Engineer: The target is bovine NFATC1, the transcription factor nuclear factor of activated T-cells, cytoplasmic 1. The site spans several strands and their neighboring loops, and the binder is an antibody Fv.

Target: PSLPALDWQLPSHSGPYELRIEVQPKSHHRAHYETEGSRGAVKASAGGHPSVQLHGYVESEPLTLQLFIGTADDRLLRPHAFYQVHRITGKTVSTASHEAVVCSTKVLEIPLLPENNMRATIDCAGILKLRNSDIELRKGETDIGRKNTRVRLVFRVHIPQPNGRTLSLQVASNPIECSQRSA

Starting binder: VH: QVQLQESGPGLVKPSETLSLTCTVSGGSISSYYWHWVRQAPGKGLEWLGIIYYSGDTDYNTPFTSRLTISVDTSKNQFSLKLSSVTAADTAVYYCARGGYRSDSSAYFDYWGQGTLVTVSS VL: EIVLTQSPDFQSVTPKEKVTITCRASQSIYSNIHWYQQKPDQSPKLLIKAASKSFSGIPSRFSGSGSGTDFTLTINSLEAEDAATYYCHQSYSLPWTFGQGTKLEIK

Analyst: Every structure and outcome here is a computed prediction, not a measurement. Numbering runs sequentially along each chain, and residues labelled heavy or light belong to the binder.

Engineer: The first candidate is heavy S104W in CDR-H3 with light S31T in CDR-L1. The starting binder has no reliable placement, so neither serine has assignable contacts. If built, would this bind better?

Analyst: Most likely, yes: the predicted gain is large, and it becomes the baseline. Heavy W104 hydrogen-bonds to target T64 and lies against S97, H98, E109, I110 and P111. Light T31 forms a backbone-to-backbone hydrogen bond with target E115. The broad indole plausibly anchors the loop across the strands, though the mutations aren't tested separately.

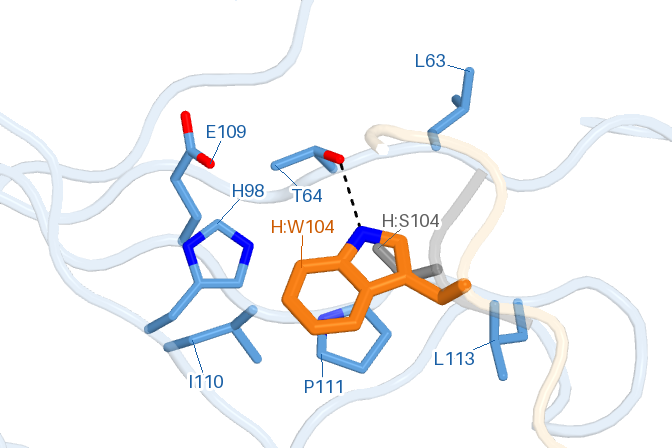
Heavy S104W, old side chain gray and new orange, with target residues including T64, H98 and P111 in blue. In every panel, a dashed line is a polar contact in that particular model; some don't hold up in repeat predictions, and the text doesn't count them.

Engineer: Heavy W104 holds that patch, light N32 contacts target E115 and N116, and light Y92 in CDR-L3 rests on target N116. If the baseline acquires heavy W104V and light N32H/Y92N, which way does binding move?

Analyst: Sharply downward, by prediction, so the baseline stays. No dependable pose remains. Valine probably cannot span the tryptophan's patch, but the light mutations may also contribute.

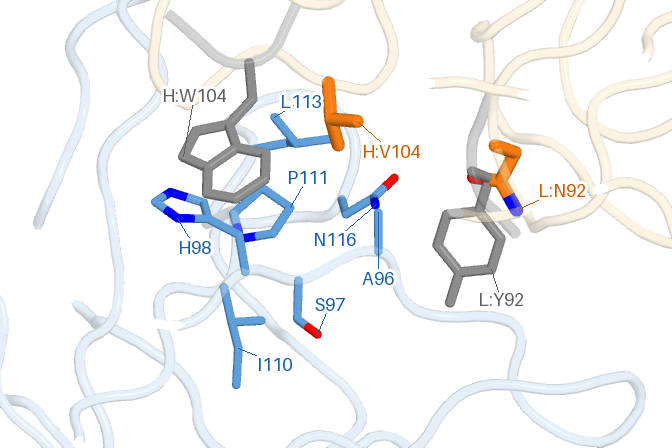
Heavy W104V and light Y92N, with target H98, P111 and N116.

Engineer: Take heavy Y52L/S102V/W104M. Besides the tryptophan's contacts, heavy Y52 in CDR-H2 lies against target A96 and H98, and heavy S102 grazes target P62 and T64. Weaker or stronger?

Analyst: Much weaker in the model, and it is dropped. Again the binder has no settled placement. Aliphatic side chains may be poor substitutes for these flat rings, although no single mutation can be blamed.

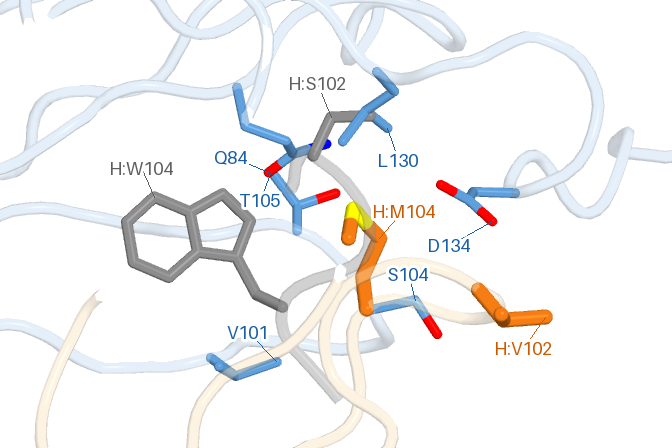
Heavy S102V/W104M, with the baseline overlaid on the candidate's pose, beside target Q84, V101 and L130.

Engineer: Consider heavy S102T/S105R with light T31S/S91Y. Heavy S102 skims the target, light T31 has its backbone bond, and heavy S105 and light S91 lack steady contacts. Would this beat the baseline?

Analyst: Most likely, by a slight predicted margin, and all four mutations carry forward. Heavy R105 forms a salt bridge with target E115, hydrogen-bonds to the S60 backbone and leans on P62. Light Y91 covers target L113 and hydrogen-bonds to E115. Heavy T102 and light S31 make only glancing contact, while heavy D103 loses target P62 and light Y30 loses target N116 and N117. Giving the glutamate a positive charge and a hydroxyl as partners may just outweigh those losses.

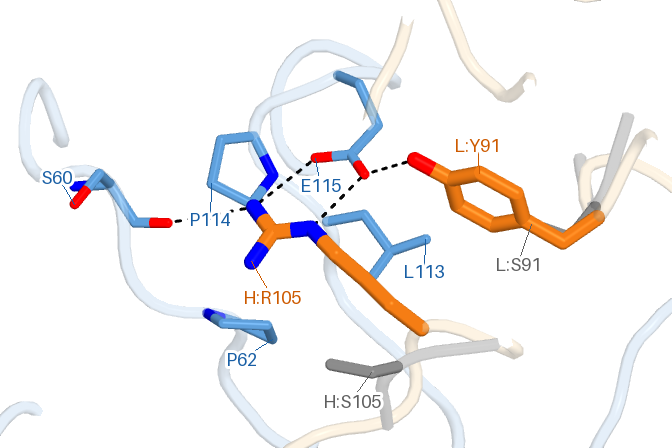
Heavy S105R and light S91Y, with target S60, P62, L113 and E115.

Engineer: Heavy Y33 in CDR-H1 brushes target H98, and heavy T102 brushes target P62 and T64. Where would heavy Y33F/T102S move binding?

Analyst: Probably nowhere; the prediction is flat and the baseline stands. Both positions remain peripheral. Light W96 gains target A96, but light N32 loses packing against target E115, and heavy D56 nears the like-charged target E99. These shifts may cancel.

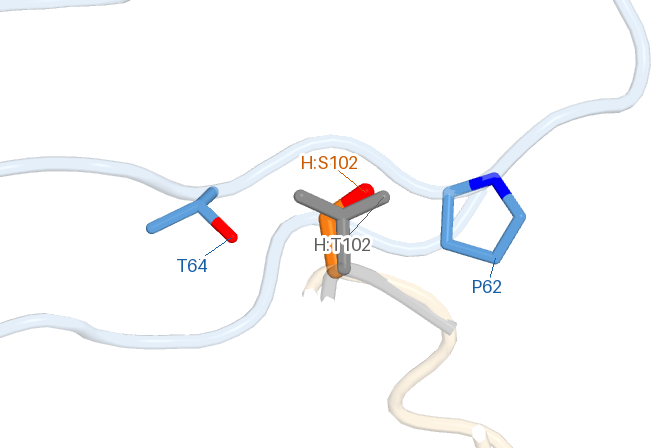
Heavy T102S, with target P62 and T64.

Engineer: Heavy Y33F/R101K changes that same tyrosine and a CDR-H3 arginine with no steady partner. Weaker or stronger?

Analyst: Neither, as modelled, so it isn't kept. Heavy F33 has no lasting contact, and heavy K101 just reaches target T64. Preserving the charge at the interface's edge probably changes little.

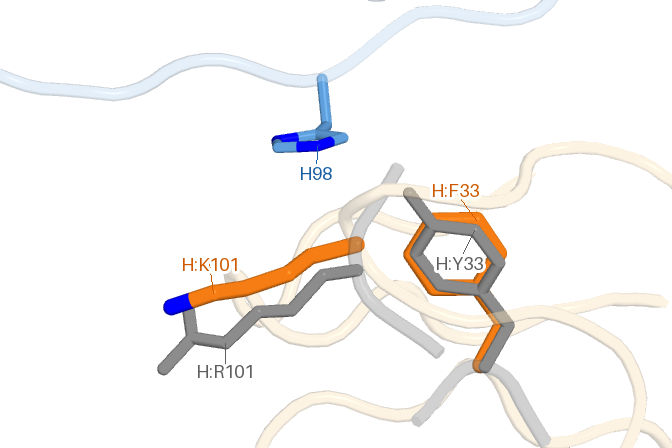
Heavy Y33F/R101K, with target H98.

Engineer: Heavy R101K/T102S replaces the unengaged arginine and the threonine skimming target P62 and T64. If built, would it beat the baseline?

Analyst: Probably not; they are predicted to be even, and the baseline holds. Heavy K101 finds no partner and heavy S102 skims the same pair, suggesting the threonine's methyl is dispensable.

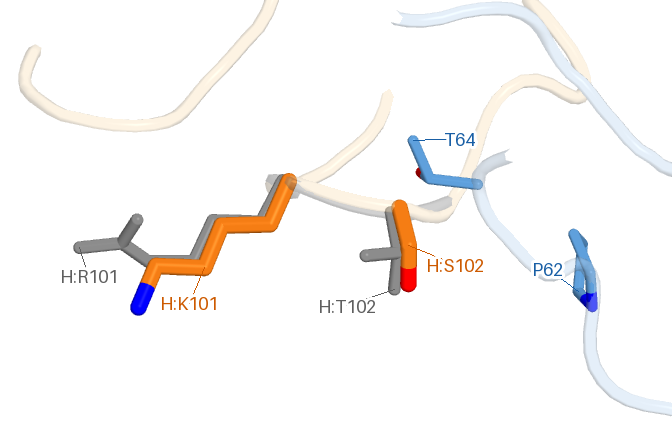
Heavy R101K/T102S, with target P62 and T64.

Engineer: Suppose the baseline acquires heavy Y33W/R101K/T102S, also enlarging the ring that grazes target H98. Which direction does binding go?

Analyst: Computed binding stays level, so nothing carries forward. Heavy W33 still only grazes target H98, and the other two remain marginal. The extra ring area apparently goes unused.

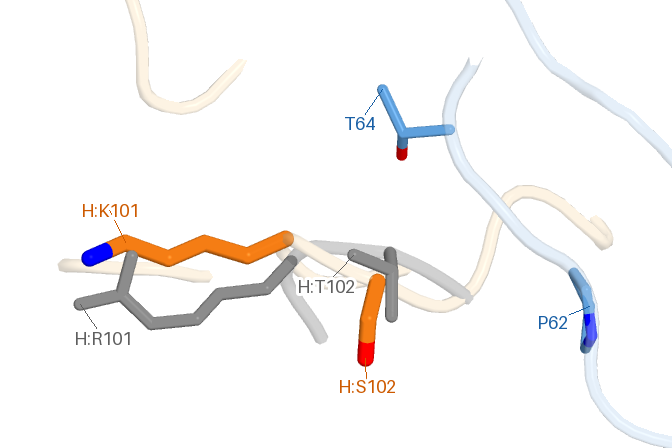
Heavy R101K/T102S in this combination, with target P62 and T64.

Engineer: Now heavy Y33F/Y53F/T102S. Alongside those two glancing positions, heavy Y53 in CDR-H2 lies against target H98 and hydrogen-bonds to E109. Weaker or stronger?

Analyst: Slightly stronger by prediction, making it the baseline. Heavy F33 and F53 both sit against target H98, the E109 bond disappears, and heavy S102 stays marginal. Light Y30 gains target N116 and light W96 gains target A96, while light N32 loses packing against target E115. The hydroxyl's bond seems dispensable, but the contacts don't clearly explain the gain.

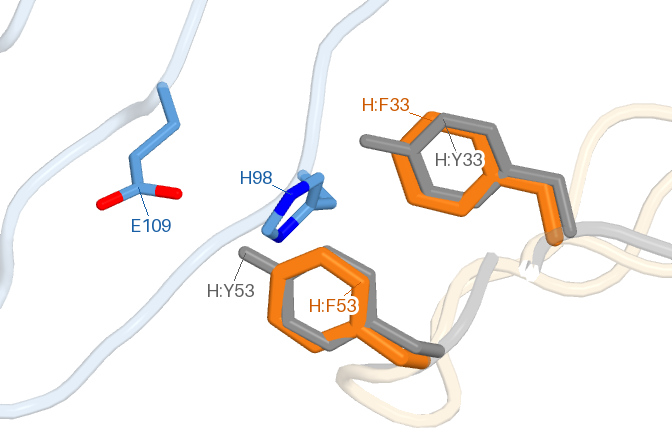
Heavy Y33F/Y53F, with target H98 and E109.

Engineer: Heavy F33N puts a small amide in place of a ring resting on target H98. Would that outdo the baseline?

Analyst: Probably not; expected binding is even, and the phenylalanine stays. Heavy N33 makes no steady contact, and hydrogen bonds from heavy S54 and light N32 vanish, along with light W96's packing. This ring evidently isn't essential, though the contacts don't explain why those losses cost so little.

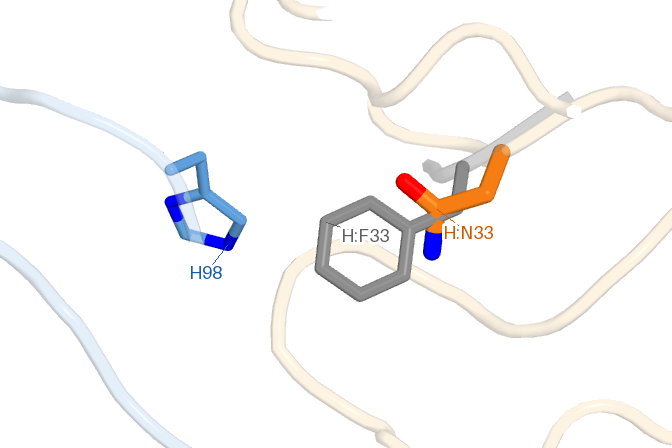
Heavy F33N, with target H98.

Engineer: Heavy F53 rests on target H98, heavy A106 has no steady partner, and light A50 in CDR-L2 brushes target E115. Where would heavy F53Y/A106M with light A50S take binding?

Analyst: Nowhere, in the model, leaving the baseline unchanged. Heavy Y53 regains the bond to target E109, heavy M106 stays unengaged, and light S50 remains marginal. Lost packing by heavy F33 and W104, on target H98 and S97 respectively, may offset the bond.

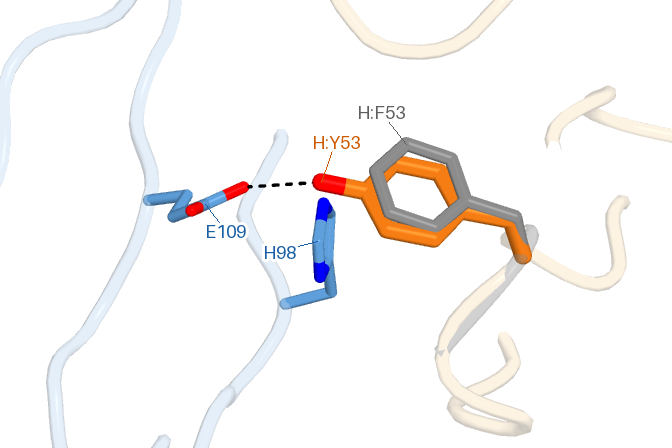
Heavy F53Y, with target H98 and E109.

Engineer: Heavy F33Y/F53Y/A106F changes both rings on target H98 and the unengaged alanine. Weaker or stronger?

Analyst: Neither, by prediction, so it is set aside. Both tyrosines keep target H98, heavy Y53 bonds to target E109, and heavy F106 reaches target A96. Heavy W104 loses target A96 and S97, so contact may simply be redistributed.

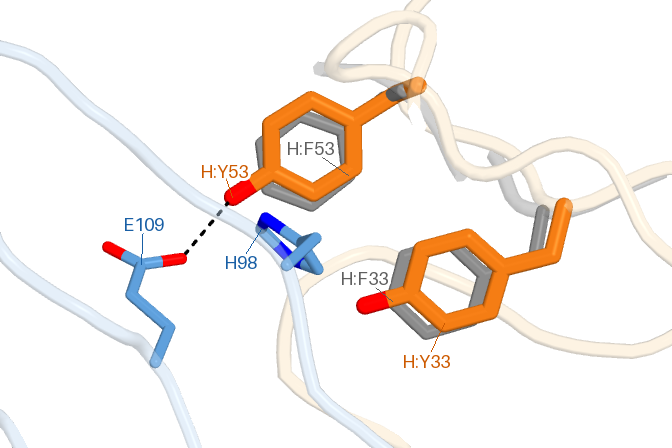
Heavy F33Y/F53Y, with target H98 and E109.

Engineer: Consider heavy T57D with light Y30N/L94Q. Heavy T57's backbone bonds to target R87, and light Y30 rests on target N116. Light L94 pairs backbones with target S94 and nestles against S94 and A96. Would this beat the baseline?

Analyst: Probably not; it is predicted to fall far short and is discarded. No trustworthy pose emerges. Polar amides may poorly replace the leucine and aromatic packing, or aspartate may disturb the already acidic CDR-H2. Their effects can't be separated.

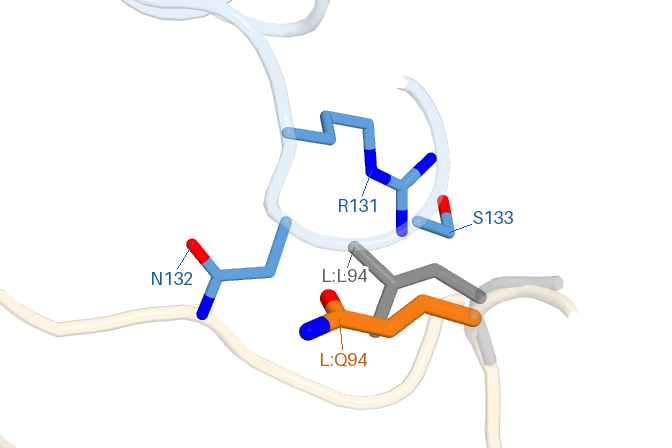
Light L94Q, with the baseline overlaid on the candidate's pose, beside target R131, N132 and S133.

Engineer: Heavy F33Y/F53Y/G99S alters the rings on target H98 and a CDR-H3 glycine without steady contact. Which way would binding move?

Analyst: It is expected to stay flat, and the baseline remains. Heavy Y33 and Y53 hydrogen-bond to target H98 and E109 respectively, while heavy S99 stays unengaged. Heavy S54 loses its bond to target H98 and heavy W104 loses some packing, plausibly an even trade.

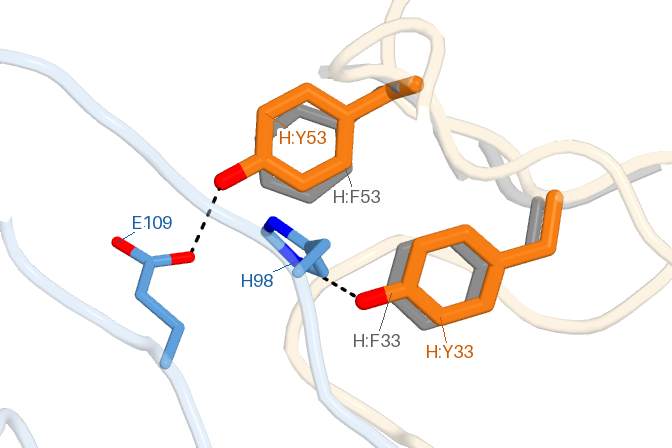
Heavy F33Y/F53Y in this combination, with target H98 and E109.

Engineer: Which design comes out best overall?

Analyst: The baseline established by heavy Y33F/Y53F/T102S, predicted to bind far better than the start, with a confidently modelled interface. Its net mutations are heavy Y33F/Y53F/S104W/S105R and light S91Y.

Final binder: VH: QVQLQESGPGLVKPSETLSLTCTVSGGSISSYFWHWVRQAPGKGLEWLGIIYFSGDTDYNTPFTSRLTISVDTSKNQFSLKLSSVTAADTAVYYCARGGYRSDWRAYFDYWGQGTLVTVSS VL: EIVLTQSPDFQSVTPKEKVTITCRASQSIYSNIHWYQQKPDQSPKLLIKAASKSFSGIPSRFSGSGSGTDFTLTINSLEAEDAATYYCHQYYSLPWTFGQGTKLEIK

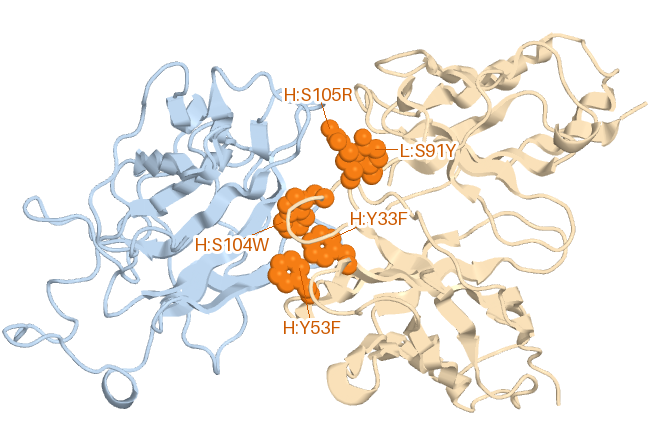
The whole complex, target pale blue and binder pale orange, with side chains that differ from the start as orange spheres.

Engineer: What does this target want from a binder?

Analyst: The predictions favor tryptophan at heavy 104, spanning the strands around target T64, H98 and P111. They more modestly favor heavy R105 and light Y91 together, offering charge and hydrogen bonding to target E115. Heavy Y52 and F53 provide rings against target H98, heavy T57's backbone and acidic D58 meet target R87, and light L94 supplies a nonpolar contact at target A96. Light Y30, N32 and Y92 surround target N116.

Heavy 33 and 106 tolerate varied side chains, and heavy 53, 101 and 102 accept conservative swaps. The predictions disfavor combinations that trade heavy W104 for an aliphatic residue or light Y30 and L94 for amides, though each comes with other mutations that may share the blame.